# Fitting a nanobody to a strand and its neighbouring helices

An exposed protein strand poses a mixed chemical problem. Its backbone offers hydrogen bonds only to a partner in the right register, while its side chains can set greasy and charged groups close together. On this target, a bacterial cyclase, such a strand runs beside helices that also mix hydrophobic and polar residues. Every structure and binding effect described here is a computational prediction, not a measurement.

The target sequence: MATAIIEHWLEDYDRWLKVYTEHGPARVAAGMAGATVNQDVNDPNHAYVIKKDADLAAFKAFMDNPELKELMQAAGVKDIRVHIIGEGSVHDG

The starting nanobody: QVQLVESGGGSVQAGGSLRLSCAASGNTFSILSMGWFRQAPGKEREGVAALSTIDGETYYADSVKGRFTVSLDNAKNTVYLQMNSLKPEDTALYYCAADNKFSFLKRLDPDDYDYWGQGTQVTVSA

The two are predicted to dock like this:
Amino acid sequence: MATAIIEHWLEDYDRWLKVYTEHGPARVAAGMAGATVNQDVNDPNHAYVIKKDADLAAFKAFMDNPELKELMQAAGVKDIRVHIIGEGSVHDG
Amino acid sequence: QVQLVESGGGSVQAGGSLRLSCAASGNTFSILSMGWFRQAPGKEREGVAALSTIDGETYYADSVKGRFTVSLDNAKNTVYLQMNSLKPEDTALYYCAADNKFSFLKRLDPDDYDYWGQGTQVTVSA
């Protein structure tokens, strides 16, 4: 299990969000539900999709799906960048 | 972190063929782009061939189109460069590169890649 962070550089956030929302059932079916979507505070078309407790094999299978690639293109995704990091821990403070 | 190890370099006569391999290890789940670059003595590093792990699209420098083929074995995290009809001007140190960024634009710019192998020498004699 890991935290996956997928940066998106978008043509238009609102258009992308509609496609992302409509794709929700496919994320549920793939075990990739429950990610947060966070916009950069200075660039509304730079978004971070953050999935905690990601199964890495499921993540790889989801990302290798040709239908996802077509959806990203249609949604106006210009670039993505993937970070795979360990799960967070909570510390007093 | 990602480690890249190239192999398959060597010396051949003009018109010959070589197949380069690059095995990736470490945090390979974040890799979205892989490519081959080369650097001849006294020249800048230049893009040769690249592919996206997302859409499977391949990209080639004009100087190698029709002669070189890049491919990926996803199960082994290994990218290959099949080099046919080799010419003396193909002589260079060949590098494998990888990155965790994907663009729907072409990816033959070395500045777009964060992970690099050590290189494998290809020498083509007349």

Numbering is sequential along each chain, with no antibody scheme applied. Each round makes substitutions in the template, the best design so far, and is compared with it.

## Round 1: Phe29Thr + Ser30Asp + Phe102Leu

This combination ranks worse. In the template, Phe29 of CDR1 rests on the target's helical Leu56 and Lys60, and Ser30 on its Val82. Phe102 of CDR3 lies against target Ile80 and pairs with its backbone. The variant has no reliable pose, so losing two rings and adding a charge cannot be weighed separately.

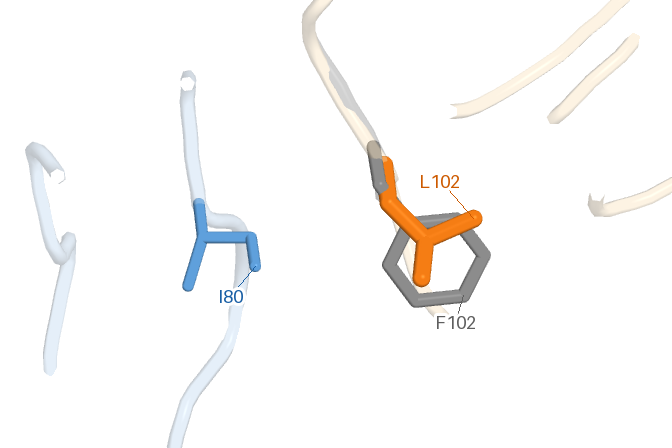
Phe102Leu near Ile80, with the old side chain gray, the new one orange and target residues blue. Each close-up shows one of several predicted models, with close polar atoms joined by dashes; only those that persist from model to model count as bonds in the text.

## Round 2: Ser103Tyr

Tyrosine here is predicted to be deleterious. Ser103, in CDR3, hydrogen bonds to Asp79 on the target strand, while the variant cannot be placed with confidence. Tyrosine keeps a hydroxyl but holds it much farther out, probably too far for the same bond.

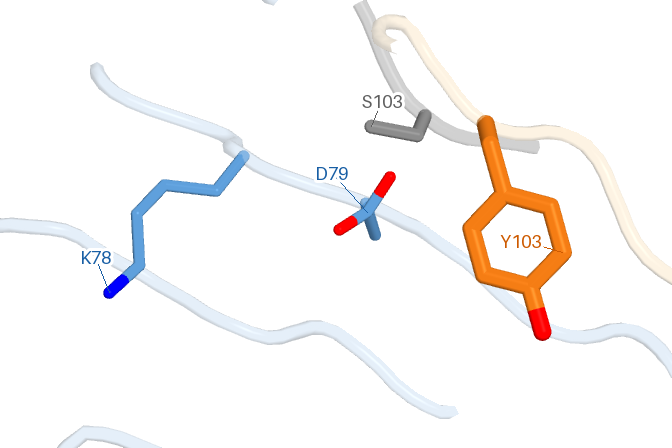
Ser103Tyr with target Lys78 and Asp79.

## Round 3: Ser30Ala

The substitution is predicted to be neutral, and the template stays. Alanine touches the target's Val82 just as serine does, suggesting that the hydroxyl contributes little beside this hydrophobic residue.

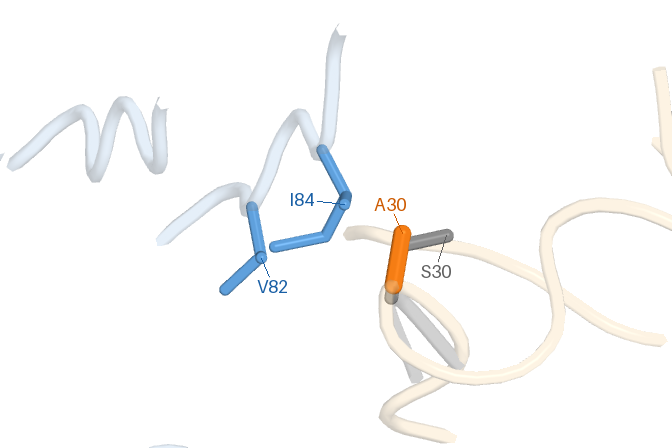
Ser30Ala with target Val82 and Ile84.

## Round 4: Phe102Tyr

The ranking is about level, so Phe102 stays. Tyrosine preserves the backbone bond to target Ile80, but its side chain leans on target Lys69 instead. Elsewhere, the nanobody's framework Asn74 loses its hydrogen bond to target Lys60. The gains and losses may roughly cancel.

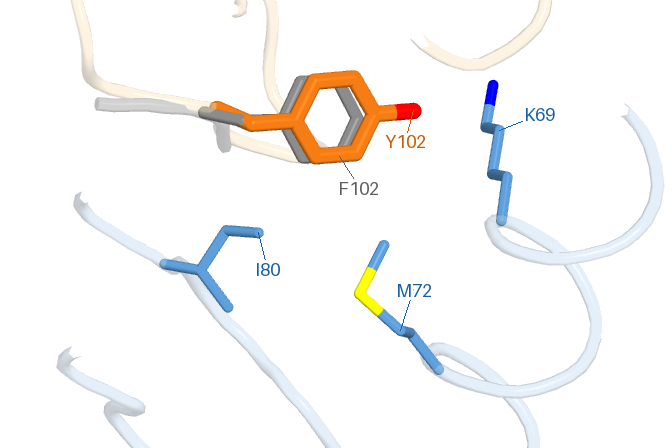
Phe102Tyr with target Lys69, Met72 and Ile80.

## Round 5: Ser103Asp

Aspartate comes out behind in the prediction. Serine's bond to target Asp79 gives way to an uncertain pose. A carboxylate normally cannot donate that hydrogen bond and would repel its neighbour; together with round 2, this points to a need for a small donor.

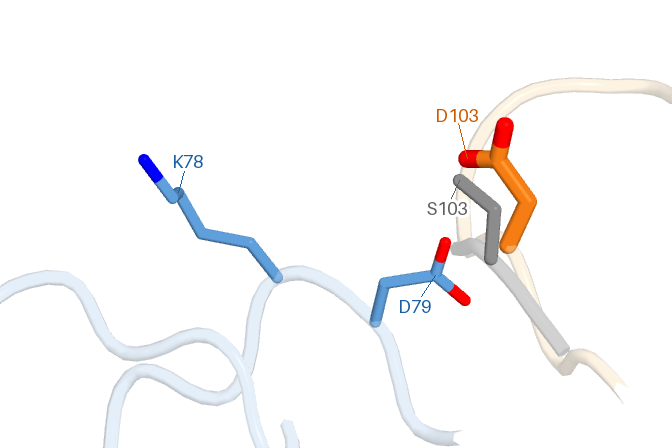
Ser103Asp with target Lys78 and Asp79.

## Round 6: Phe29Tyr + Ser30Asn + Ile54Thr

By the model, this variant is less likely to bind. Phe29 and Ser30 sit on target Leu56, Lys60 and Val82, while Ile54 of CDR2 only grazes the target's Met63, Lys69, Met72 and Ile80. All three replacements add polarity near greasy surface, a plausible cost, but no dependable pose emerges to show it.

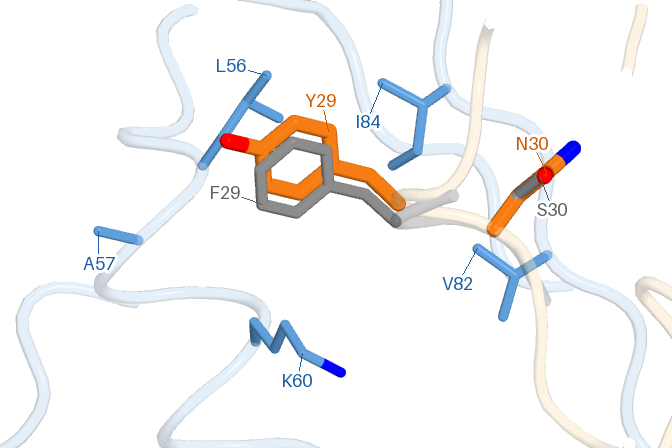
Phe29Tyr and Ser30Asn with target Leu56, Ala57, Lys60, Val82 and Ile84.

## Round 7: Asp55Asn + Lys101Ile + Ser103Pro

The trio ranks worse. In the template, Asp55 of CDR2 meets target Lys69, and Lys101 of CDR3 lies along target Asp79 and Arg81. The variant removes both of the nanobody charges and, with proline, the hydroxyl that bonds to Asp79. Its placement is unresolved, and any of the three could be responsible.

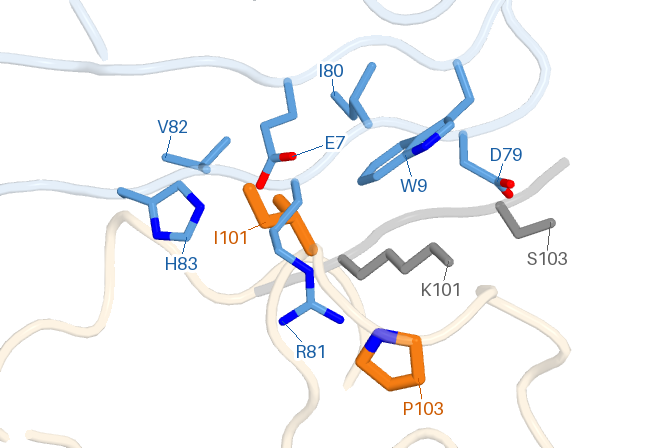
Lys101Ile and Ser103Pro, overlaid on the template's pose, near target Trp9, Asp79 and Arg81.

## Round 8: Ser30Met + Asp109Gly + Asp114Thr

The modelled interface improves, and all three substitutions enter the template. Met30 keeps serine's contact with target Val82, offering a longer, hydrophobic side chain. In CDR3, position 109 has no persistent target contact before or after, and position 114 gives up a glancing one with target Arg81. The nanobody's Phe102 also gains contact with target Met72. Better hydrophobic packing may contribute, but no single substitution can be credited.

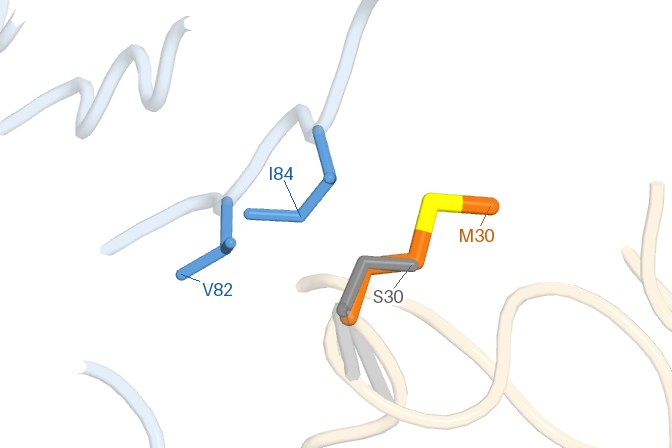
Ser30Met with target Val82 and Ile84.

## Round 9: Phe29Val

Valine comes out ahead in the prediction and is carried forward. Where phenylalanine lay on the target's Leu56 and Lys60, valine sits against its Phe59 and Ile84, bridging helix and strand. The compact branched group seems to fit this wholly hydrophobic spot better than the ring fitted its own.

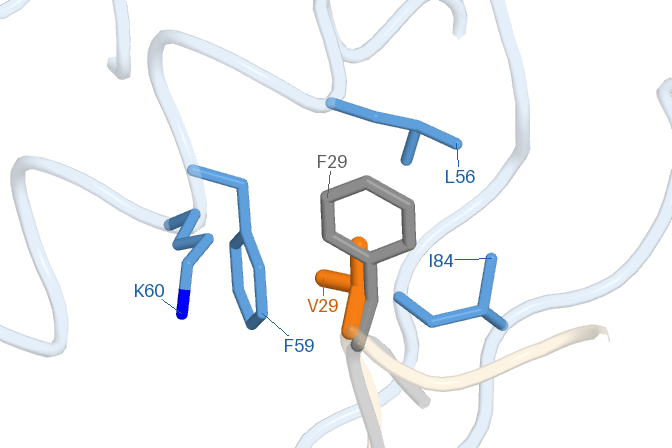
Phe29Val with target Leu56, Phe59, Lys60 and Ile84.

## Round 10: Val29Asp + Met30Ser + Gly109Asp

This set ranks far worse. Asp29 leaves target Phe59 and Ile84 and merely brushes Leu56 and Lys60. Ser30 loses target Val82 and only skims Ile84, while position 109 still makes no lasting contact. The nanobody's Asn74 also loses bonds to target Lys60 and Asp64, and its Lys101 leaves target Trp9. A charge at the greasy position 29 is a likely culprit, though it is not tested alone.

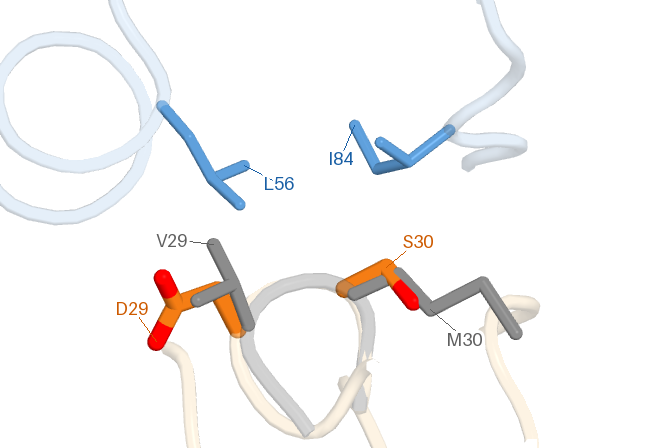
Val29Asp and Met30Ser, with the old binder overlaid on the new pose, near target Leu56 and Ile84.

## Round 11: Met30Ser + Leu32Phe + Lys101Trp

These changes are predicted to be strongly deleterious. In the template, Met30 and Leu32 of CDR1 cover target Val82, Leu32 also reaches Ile80, and Lys101 lies across target Trp9, Asp79 and Arg81. The variant finds no trustworthy pose. Two new rings may crowd the strand, although the loss of methionine could matter too.

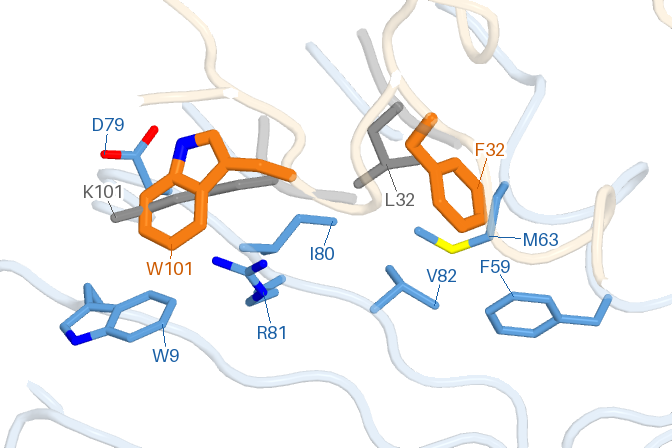
Lys101Trp and Leu32Phe with target residues including Trp9, Phe59, Ile80, Arg81 and Val82.

## Round 12: Phe104Ser

With serine, the modelled interface deteriorates. Phe104 of CDR3 nestles among the target's Lys69, Met72, Gln73 and Val77, where a helix leads into a loop. Ser104 makes only a backbone hydrogen bond with target Lys78, apparently too little to replace the surface that the ring buries.

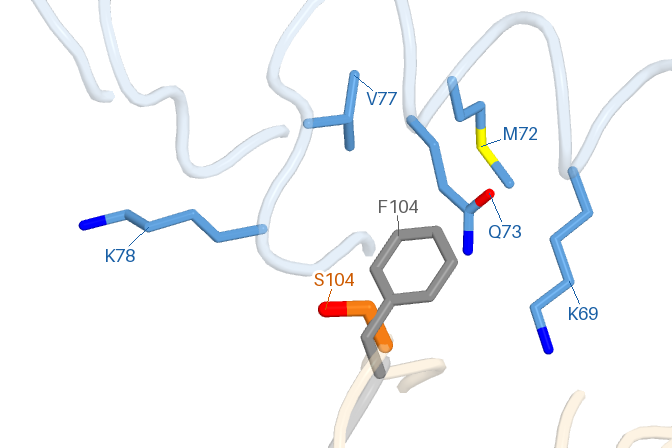
Phe104Ser with target Lys69, Met72, Gln73, Val77 and Lys78.

## Round 13: Lys101Phe

The model makes this variant much less likely to bind, and cannot dock it convincingly. Lys101 looks awkward because its charge is close to target Arg81, yet it also contacts target Trp9 and Asp79. A flexible chain with a positive tip near that aspartate may suit the spot in a way a ring cannot.

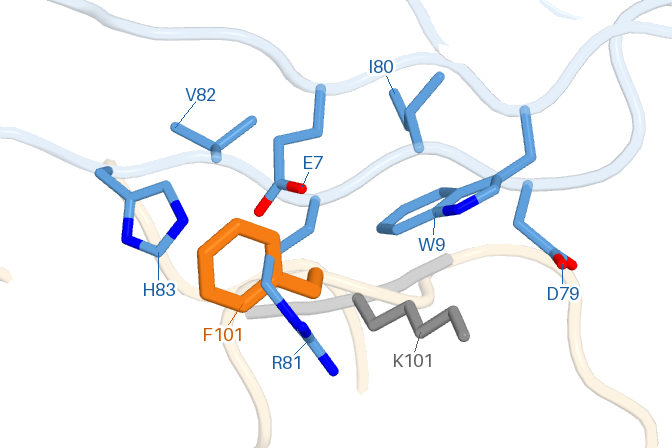
Lys101Phe, overlaid on the template's pose, near target Trp9, Asp79 and Arg81.

## Round 14: Asn100Phe

Phenylalanine falls far behind in the prediction. Asn100 of CDR3 lies against target Arg81 and holds target Val82 twice, through backbone pairing and a further bond to the valine's backbone. No clear pose survives the change. The ring has no hydrogen-bonding group and may also disturb the pairing.

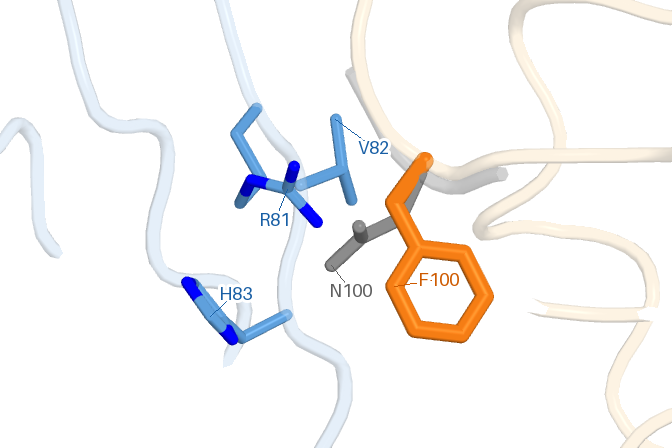
Asn100Phe with target Arg81, Val82 and His83.

## Round 15: Phe104Trp

Tryptophan is predicted to be beneficial and joins the template. It retains phenylalanine's contacts with target Lys69, Met72 and Gln73, adds Lys78, and trades packing on Val77 for a hydrogen bond to that residue's backbone. A broad ring with an NH donor seems well matched here, even though the nanobody's Asp55 and Glu57 lose their salt bridges to target Lys69.

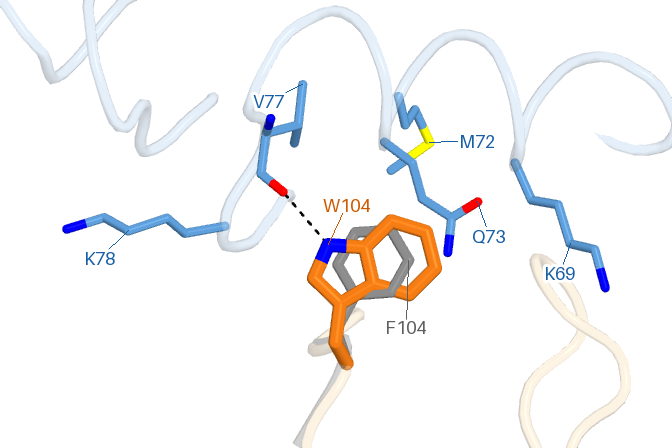
Phe104Trp with target Lys69, Met72, Gln73, Val77 and Lys78.

## Round 16: Lys101Glu

The charge reversal ranks far worse. Glutamate might be expected to pair with target Arg81, but the pose shifts: Glu101 abandons lysine's partners, Trp9, Asp79 and Arg81, and bonds to target His83. In CDR1, Asn27 loses its bond to target Ile84, and Val29 slides from target Phe59 and Ile84 to Leu56. New backbone bonds from Val29 and Ile31 to target Lys60 apparently do not compensate. Repulsion from Asp79 may drive the move.

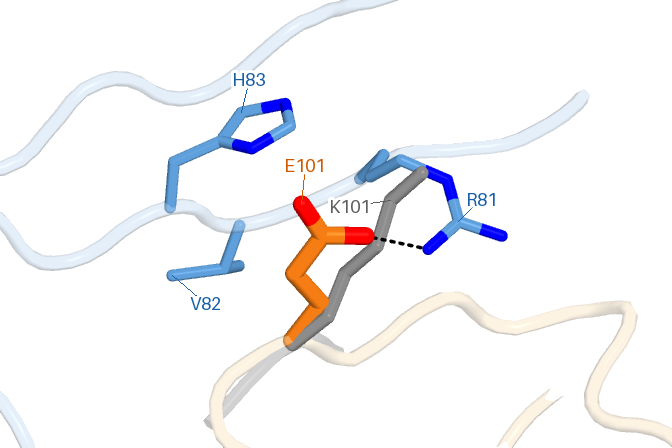
Lys101Glu, with the old binder overlaid on the new pose, near target Arg81, Val82 and His83.

## Round 17: Asn100Arg

Arginine is predicted to be highly deleterious. Asparagine's hydrogen bonds to target Arg81 and Val82 vanish, leaving Arg100 in faint contact with target Val82 and Ile84. The pose shifts, with the same CDR1 gains and losses as in round 16. Like phenylalanine, arginine is probably too large, and it also brings a like charge toward Arg81.

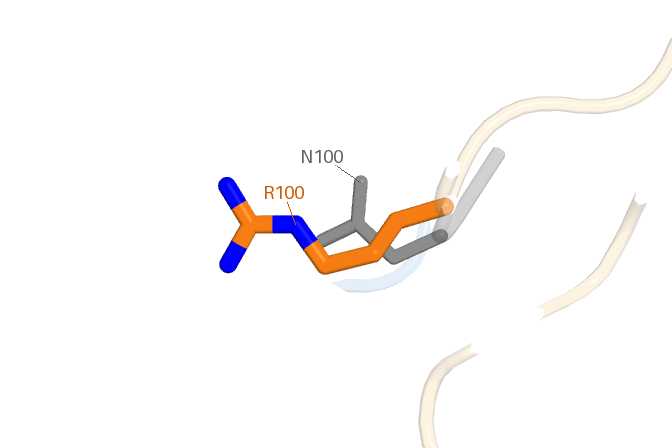
Asn100Arg, with the old binder overlaid on the new pose and no target residue close enough to draw.

## Round 18: Asp99Leu + Phe102Lys + Ser103Glu

The modelled interface deteriorates sharply. In the template's CDR3, Asp99 forms a salt bridge with target Arg81, Phe102 covers target Met72 and Ile80, and Ser103 bonds to target Asp79. Each replacement looks chemically mismatched, but with no settled pose their shares of the damage are unknown.

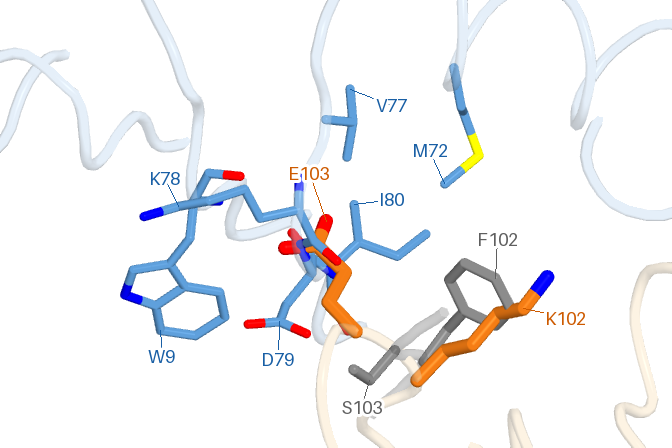
Phe102Lys and Ser103Glu, overlaid on the template's pose, near target Met72, Asp79 and Ile80.

## The resulting design

The best design is that of round 15, carrying Phe29Val + Ser30Met + Phe104Trp + Asp109Gly + Asp114Thr. It ranks far better than the start, and its predicted interface is confident.

Its sequence: QVQLVESGGGSVQAGGSLRLSCAASGNTVMILSMGWFRQAPGKEREGVAALSTIDGETYYADSVKGRFTVSLDNAKNTVYLQMNSLKPEDTALYYCAADNKFSWLKRLGPDDYTYWGQGTQVTVSA

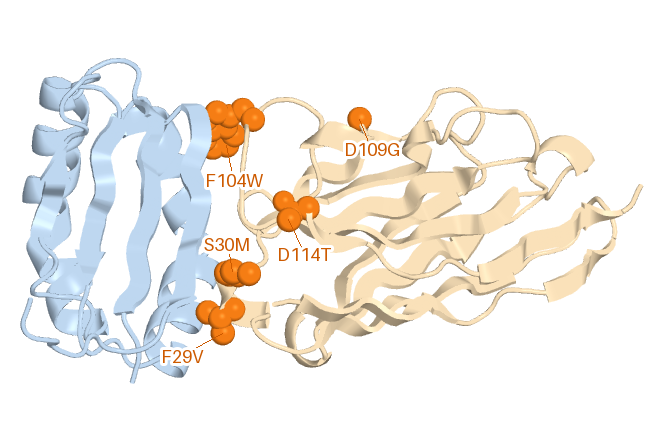
The final complex, with the target pale blue, the binder pale orange and side chains that differ from the start as orange spheres.

## What this target wants

The predictions favor a CDR3 paired with the target strand, with nanobody positions 100 and 102 bonding to the backbone of target Val82 and Ile80. They favor a compact amide at 100, lysine at 101 despite the nearby target Arg81, and serine at 103 for target Asp79. Position 102 accepts phenylalanine or tyrosine. Asp99 supplies a salt bridge to Arg81, though it is never tested alone.

On either side, the model prefers well-fitted hydrophobic groups: a small branched one at 29 for target Phe59 and Ile84, and a large aromatic at 104, with tryptophan adding a bond to the target backbone. Leu32 and Met30 cover target Val82, but methionine's advantage is seen only alongside other changes.

The predictions argue against bulk at 100, a ring or an acid at 101 or 103, and shrinking 104 to serine. Polar replacements at 29 also fare poorly, though only in combinations.